The binder covers a helical face of a putative bacterial pterin-4-alpha-carbinolamine dehydratase, together with a neighbouring loop and strand. This surface mixes hydrophobic patches with charged side chains. The binder is a nanobody of 122 residues, numbered sequentially along its chain rather than by an antibody scheme. All structures and binding effects here are predictions, not experimental findings.

Target sequence: MSNTPEGWQQRDNALHREFDFADFSAAFAFMTRVAMLAERHGHHPDWSNSWNRVRISLCSHDAGGVVTQRDIDLAHDISALLDAAS

Starting binder: QVQLQESGGGLVQAGGSLRLSCAASGTIFGFYIMGWYRQAPGKEREFVATIISEELTDYADSVKGRFTISRDNAKNTVYLQMNSLKPEDTAVYYCAVTLLNLPRLSESKKYWGQGTQVTVSS

Predicted structure:
Amino acid sequence: MSNTPEGWQQRDNALHREFDFADFSAAFAFMTRVAMLAERHGHHPDWSNSWNRVRISLCSHDAGGVVTQRDIDLAHDISALLDAAS
Amino acid sequence: QVQLQESGGGLVQAGGSLRLSCAASGTIFGFYIMGWYRQAPGKEREFVATIISEELTDYADSVKGRFTISRDNAKNTVYLQMNSLKPEDTAVYYCAVTLLNLPRLSESKKYWGQGTQVTVSS
């Protein structure tokens, strides 16, 4: 709780964040960069996409379905993509 | 089924260079990431570099500026040019391909090669 990354909500033992973009092209570009981060971290989030919206959830299934530092680290890097894009 | 075959490993003096190659065959479709990982004795396998396209690459901090990943789409082959090699680069290097599951990224399928030994002597 006290170490929840800015912009993320911790609920149901996972970190959640919703991202809205101008269009699908921007949402897809973001998803592509998230996939590269997932490979770098060796940690892959769950996500969904509807048009310009991307929803991401992070938890560590191999740690019993809870939030770990791996989730927090990945969440920070995902959020940093928004700063580079703007 | 994706099969990966690495080549180019070997013994090299510190400061030297090696070029690793990995040919991918089988059913490769959709959006996918190719990359290199390595595992030194007693350590976990670690990320080295990944590539989606020539403009979309990523590198571990420890290899930035020394290693270059590239791919030849016509041959479904990924390369790792390793320059300025150091003894700490000694490891088994593994090629990997991740077939992205865009609806559910956590369900992406990852395939590994057998690995190729790189040994850097001082």

Each design makes replacements in the current lead, initially the starting binder, and is compared with it.

## Design 1

Q: What does Ile52→Leu, in CDR2, do to binding?

A: It strengthens predicted binding, and Leu52 enters the current lead. Ile52 rests against target Met36, whereas leucine rests against target Thr32, which binder Phe31 stops touching. Moving the side chain's branch outward may improve the fit to the helix, though the contacts alone do not explain the gain.

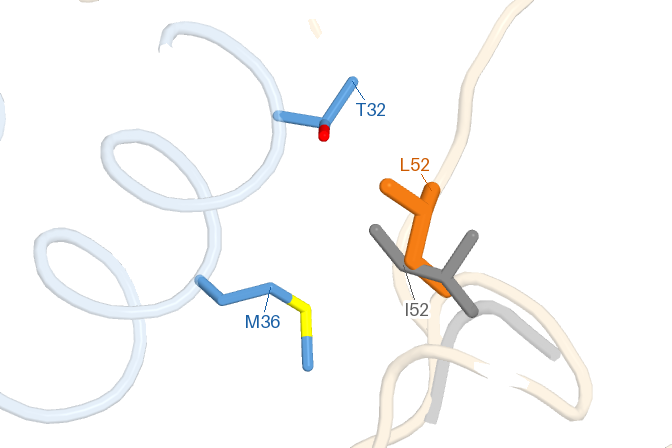
Ile52→Leu beside target Thr32 and Met36, with the old side chain gray, the new one orange and target residues blue. These views use one predicted model apiece and draw its polar contacts as dashes; the text counts only contacts that most of the models share.

## Design 2

Q: Should Thr57→Ala in CDR2 and Leu100→Tyr in CDR3 go into the binder?

A: No; together they seem to undermine predicted binding. Position 57 only grazes target Met36 either way. Leu100 lies against target Ala35, while tyrosine also reaches Glu39 and His44 and adds hydrogen bonds. Binder Phe31 and Leu102 gain packing, but Leu105 loses target Ala35 and Leu56 loses target Thr32. The ring may displace its neighbours, although neither replacement is tested alone.

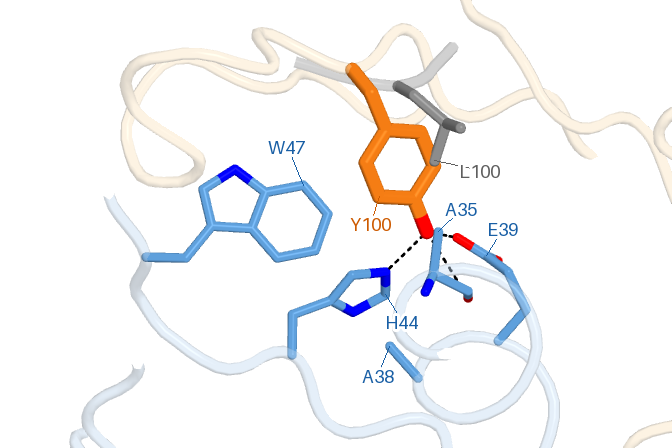
Leu100→Tyr with target Ala35, Ala38, Glu39, His44 and Trp47.

## Design 3

Q: Do Ile51→Thr and Leu56→Met, both in CDR2, damage binding?

A: They don't; predicted binding is stable, and the current lead stays. Position 51 remains marginal. Met56 keeps leucine's contacts with target Thr32 and Met36 and extends to Arg33, so this spot seems to accept either hydrophobic chain.

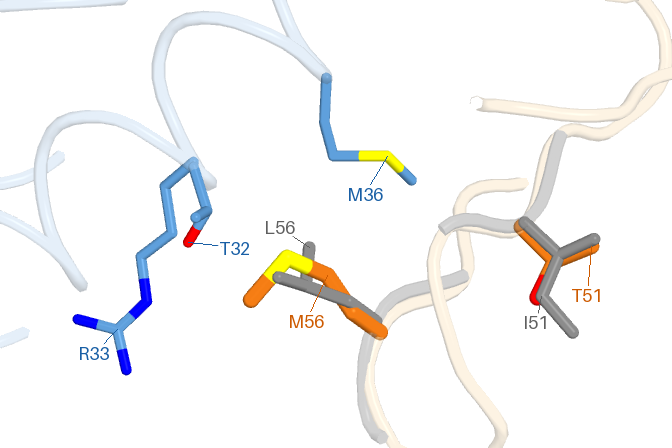
Leu56→Met and Ile51→Thr with target Thr32, Arg33 and Met36.

## Design 4

Q: Were the binder to carry Ile33→Thr in CDR1 and Thr50→Ser in CDR2, how would it fare?

A: Likely worse than the current lead, by prediction. Ile33 spans target Ala35, Met36 and Glu39, but the smaller, polar threonine merely brushes Met36. Position 50 is peripheral in both forms. Binder Leu56 also loses target Met36, and binder Ser106 its hydrogen bond to target Asp46, though binder Glu55 gains one to target Arg33. Lost hydrophobic cover on the helix is a plausible cause.

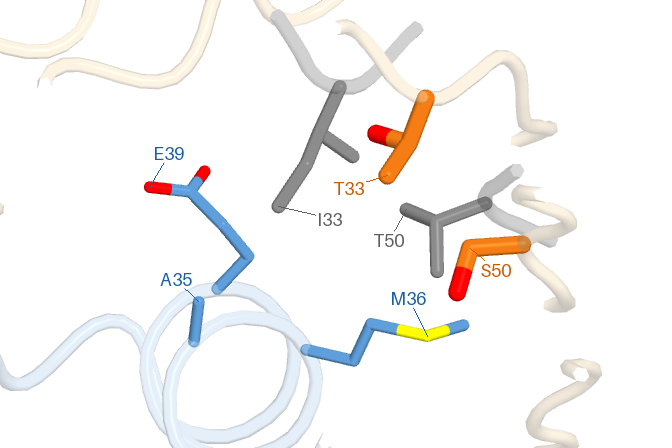
Ile33→Thr and Thr50→Ser with target Ala35, Met36 and Glu39.

## Design 5

Q: If we swap in Phe31→Leu and Ile33→Tyr, both in CDR1, does the binder hold on any differently?

A: Yes, its predicted hold is far weaker. In the current lead, Phe31 touches target Phe28 and Ile33 sits against the helix. The variant cannot be placed reliably, so its contacts are unknown. Tyrosine may be too bulky for the space isoleucine fills, but this pair cannot establish that.

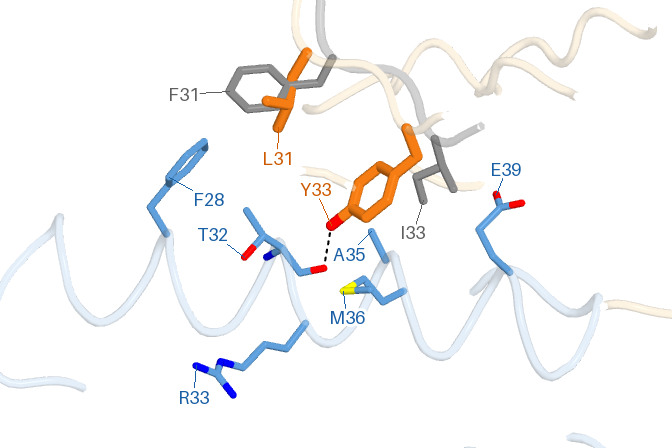
Ile33→Tyr and Phe31→Leu with target Phe28, Thr32, Arg33, Ala35, Met36 and Glu39.

## Design 6

Q: Weaker or stronger: the binder with Leu102→Met and Pro103→Ala in CDR3?

A: Stronger, as modelled, and both join the current lead. Met102 keeps leucine's contact with target Phe28 and its backbone hydrogen bond to Trp47, and adds packing against target Met31 and Trp47. A longer, flexible chain plausibly fills this hydrophobic patch better. Position 103 hardly meets the target in either form, but removing proline could relax the loop, so the credit belongs to the pair.

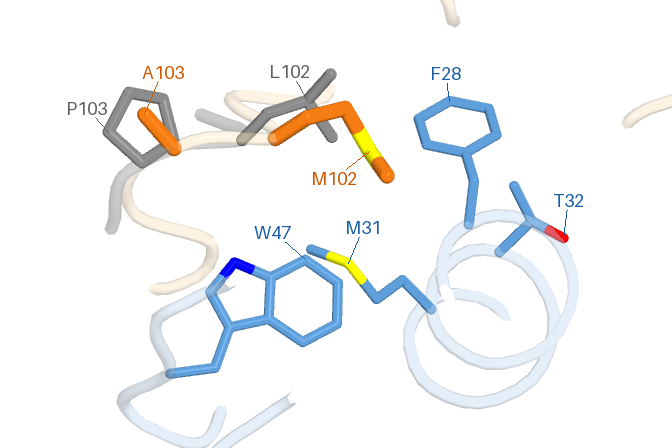
Leu102→Met and Pro103→Ala with target Phe28, Met31, Thr32 and Trp47.

## Design 7

Q: What do Phe31→Ile in CDR1 and Ser106→Arg in CDR3 do to binding?

A: They strengthen predicted binding, and both pass into the current lead. Ile31 preserves the contact with target Phe28. Where Ser106 only skims the target, arginine lies along His44, Asp46 and His61, forming a salt bridge to Asp46 and a hydrogen bond to His61. Binder Leu52 loses target Thr32. A long, positive chain suits this acidic spot, but its share of the gain is not isolated.

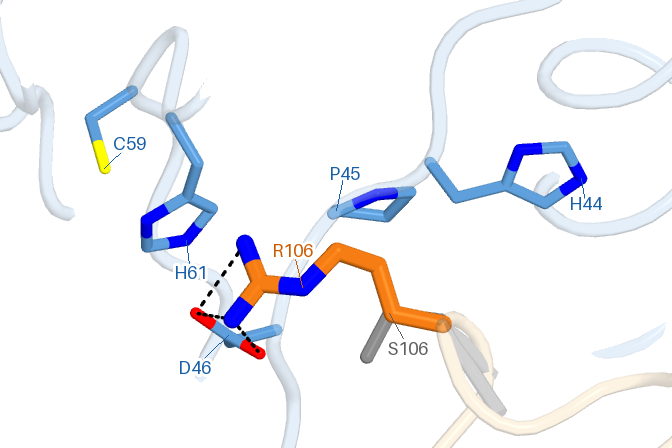
Ser106→Arg with target His44, Pro45, Asp46, Cys59 and His61.

## Design 8

Q: Should Ile28→Leu, in CDR1, go into the binder?

A: It is optional; predicted binding seems unaffected, and Ile28 stays. Neither side chain makes lasting contact with the target, which probably explains the indifference.

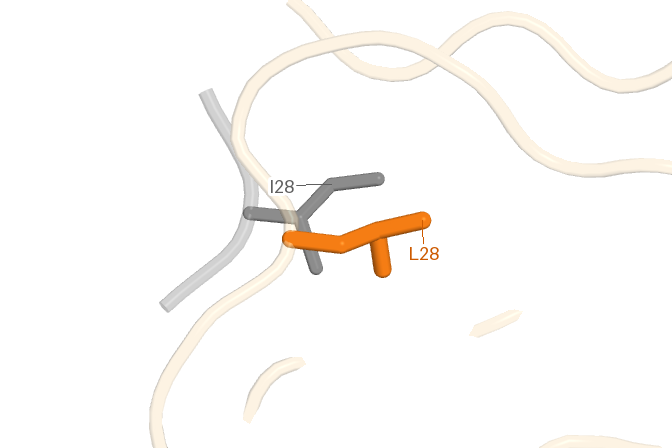
Ile28→Leu, with no target residue close enough to draw.

## Design 9

Q: Do Arg106→Asn and Lys110→Arg, both in CDR3, damage binding?

A: They do; predicted binding suffers. Asn106 touches target His44 and makes a backbone hydrogen bond with Pro45, but gives up arginine's links to Asp46 and His61. Arg110 retains lysine's salt bridge to target Glu39. The visible loss is at position 106, yet a cost from the bulkier Arg110 cannot be excluded.

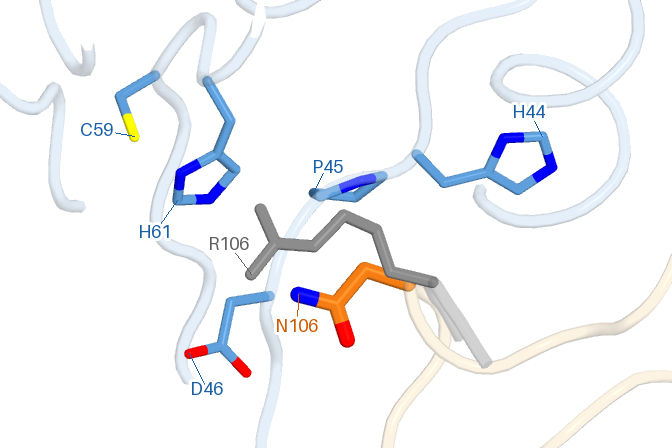
Arg106→Asn with target His44, Pro45, Asp46, Cys59 and His61.

## Design 10

Q: Were the binder to carry Met102→Leu and Arg106→Ser in CDR3, how would it fare?

A: Likely worse than the current lead, by prediction. Leu102 still meets target Phe28 but gives up packing against Met31 and Trp47. Ser106 offers a hydrogen bond to target Asp46 in place of the salt bridge and loses His44 and His61. Either retreat could contribute.

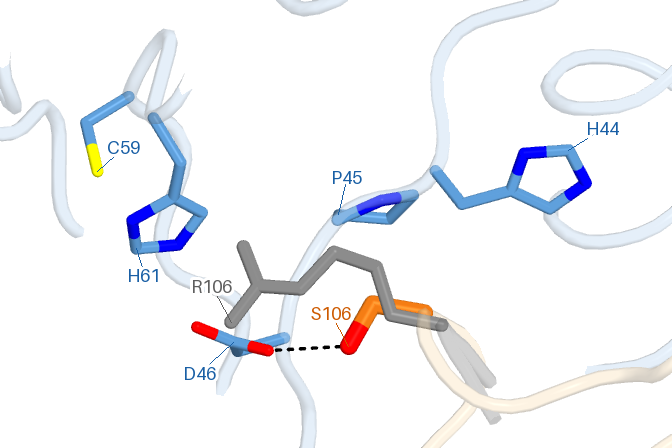
Arg106→Ser with target His44, Pro45, Asp46, Cys59 and His61.

## Design 11

Q: If we swap in Thr57→Ile, in CDR2, does the binder hold on any differently?

A: Not really; its predicted hold is about the same, and Thr57 stays. Both side chains only graze target Met36, so the added hydrophobic bulk probably finds little to cover. Binder Leu56 loses target Thr32 without evident cost.

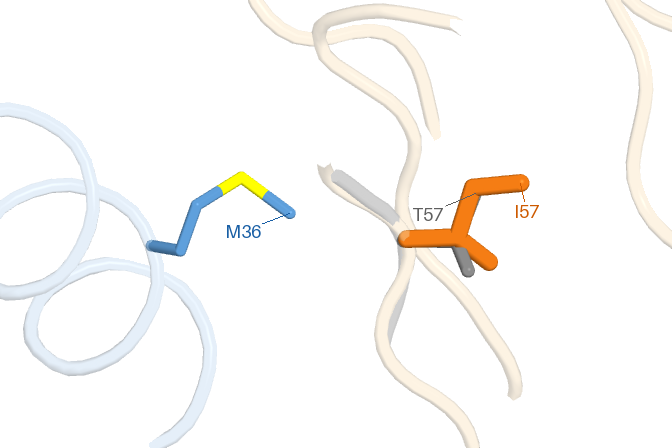
Thr57→Ile beside target Met36.

## Design 12

Q: Weaker or stronger: the binder with Leu99→Phe in CDR3?

A: Neither, as modelled, so Leu99 stays. Although it lies between binder residues that touch the target, position 99 makes no stable contact with either side chain.

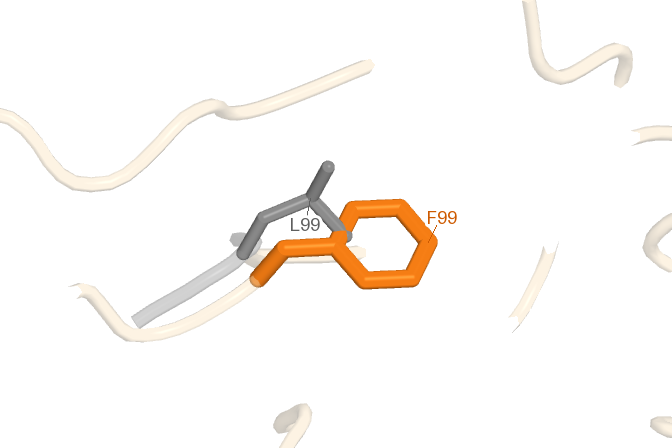
Leu99→Phe, with no target residue close enough to draw.

## Design 13

Q: What do Ile31→Leu in CDR1 and Arg106→Ser in CDR3 do to binding?

A: Nothing notable; predicted binding holds steady, and the current lead stays. Leu31 keeps target Phe28, Ser106 loses arginine's salt bridge and most of its reach, and binder Leu52 regains target Thr32. Arginine is therefore dispensable in this setting, unless Leu31 compensates for it. This casts more suspicion on Leu102 in design 10, and the tolerance of Leu31 points toward Tyr33 in design 5.

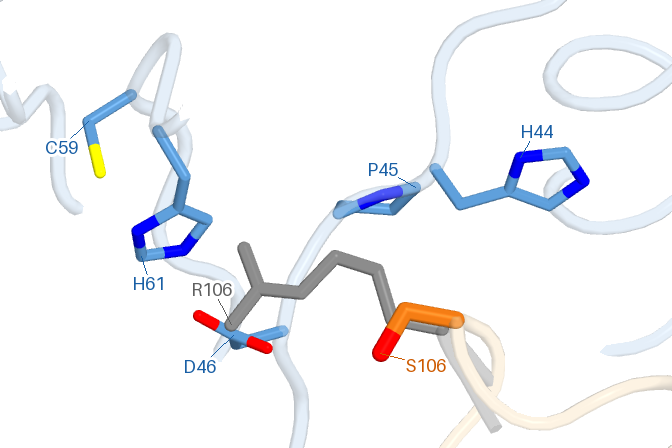
Arg106→Ser with target His44, Pro45, Asp46, Cys59 and His61.

## Design 14

Q: Should Arg106→Lys, in CDR3, go into the binder?

A: It is optional; predicted binding seems unaffected, and Arg106 stays. Also long and positive, lysine reproduces the salt bridge to target Asp46 and the hydrogen bond to His61, while lying against His44 and Pro45.

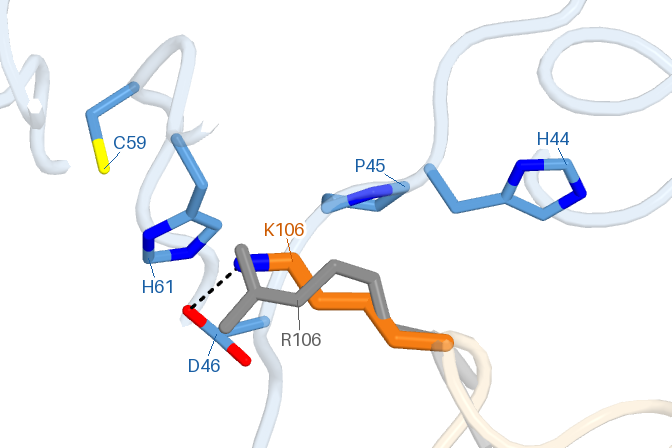
Arg106→Lys with target His44, Pro45, Asp46, Cys59 and His61.

## Design 15

Q: Does Leu105→Met, in CDR3, damage binding?

A: It does; predicted binding suffers. Both side chains nestle among target Ala35, His44, Pro45 and Trp47, so the contacts do not explain the loss. Branched leucine may fit more snugly, or flexible methionine may cost more to hold still.

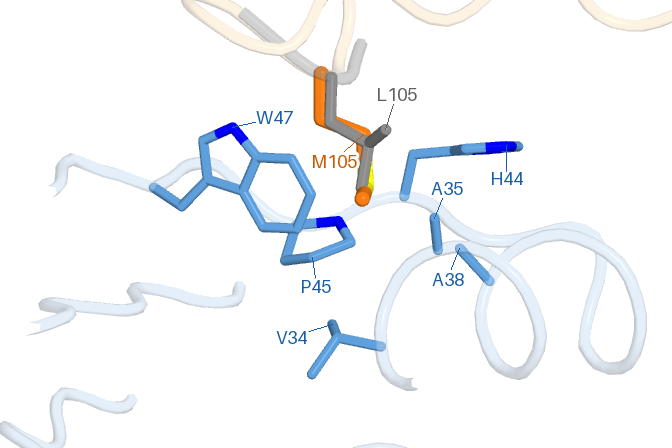
Leu105→Met with target Val34, Ala35, Ala38, His44, Pro45 and Trp47.

## Design 16

Q: Were the binder to carry Thr98→Ser in CDR3, how would it fare?

A: Likely on par with the current lead, by prediction, so Thr98 stays. Serine keeps the hydrogen bond to target Glu39 but loses threonine's packing against it, suggesting that the methyl group contributes little.

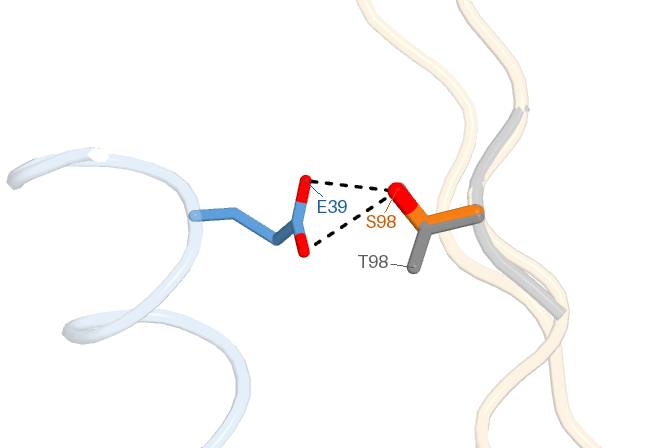
Thr98→Ser beside target Glu39.

## Design 17

Q: If we swap in Asp58→Lys in CDR2 and Leu100→Ser in CDR3, does the binder hold on any differently?

A: Yes, its predicted hold is far weaker, and no reliable binding arrangement emerges. Asp58 forms a salt bridge with target Arg40, which lysine would be expected to repel. Serine would also remove leucine's hydrophobic cover from target Ala35. Either replacement, or both, could be responsible.

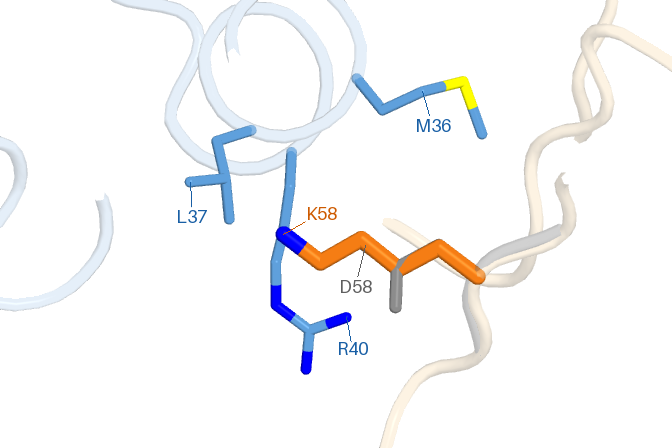
Asp58→Lys, with the variant laid onto the earlier design's pose, near target Met36, Leu37 and Arg40.

## Design 18

Q: Weaker or stronger: the binder with Ile31→Pro in CDR1 and Arg106→Ser in CDR3?

A: Much weaker, as modelled. Pro31 loses target Phe28, Ser106 keeps only a hydrogen bond to target Asp46, and binder Leu52 regains target Thr32. Design 13 differs only in having Leu31 and matches the current lead, which implicates proline. Besides losing hydrophobic contact, its rigid backbone may distort CDR1.

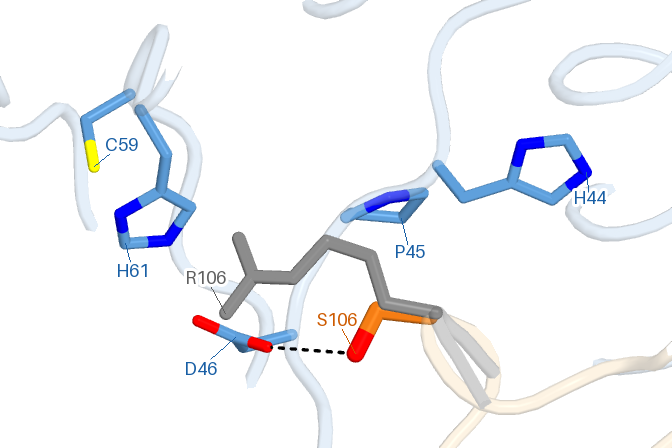
Arg106→Ser with target His44, Pro45, Asp46, Cys59 and His61.

## The resulting binder

Design 7 is the best overall, carrying Phe31→Ile, Ile52→Leu, Leu102→Met, Pro103→Ala and Ser106→Arg. It is predicted to bind far better than the starting binder, with moderate confidence in the modelled interface.

Final binder: QVQLQESGGGLVQAGGSLRLSCAASGTIFGIYIMGWYRQAPGKEREFVATILSEELTDYADSVKGRFTISRDNAKNTVYLQMNSLKPEDTAVYYCAVTLLNMARLRESKKYWGQGTQVTVSS

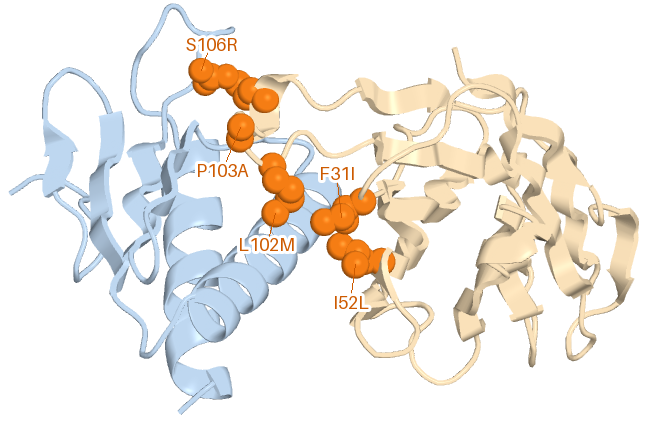
The whole final complex, with the target pale blue, the binder pale orange and side chains that differ from the start as orange spheres.

## What this target wants

The predictions favor hydrophobic side chains of well-matched shape. In CDR3, that means Met102 against target Phe28, Met31 and Trp47, and Leu105 between the target's helix and its His44 loop. Along the helix, binder Ile31 or Leu31 meets target Phe28, while binder Ile33, Leu52, Leu56 and Leu100 cover the stretch from target Thr32 to Glu39. Methionine also serves at binder position 56.

Around this core, the favored designs keep complementary polar groups: binder Asp58 facing target Arg40, and binder Lys110 and a hydroxyl at position 98 facing target Glu39. Binder Phe47 and the backbone of Tyr59 also engage that arginine, but are not varied. Arginine or lysine at binder position 106 pairs with target Asp46, although serine does about as well alongside Leu31. The tested replacements at binder positions 28 and 99, and isoleucine at 57, change little.

The predictions argue most directly against proline at binder position 31 and methionine at 105. On the less certain evidence of paired replacements, they also disfavor threonine or tyrosine at 33, tyrosine or serine at 100, lysine at 58, and Asn106 combined with Arg110. Extra contacts alone do not guarantee better predicted binding.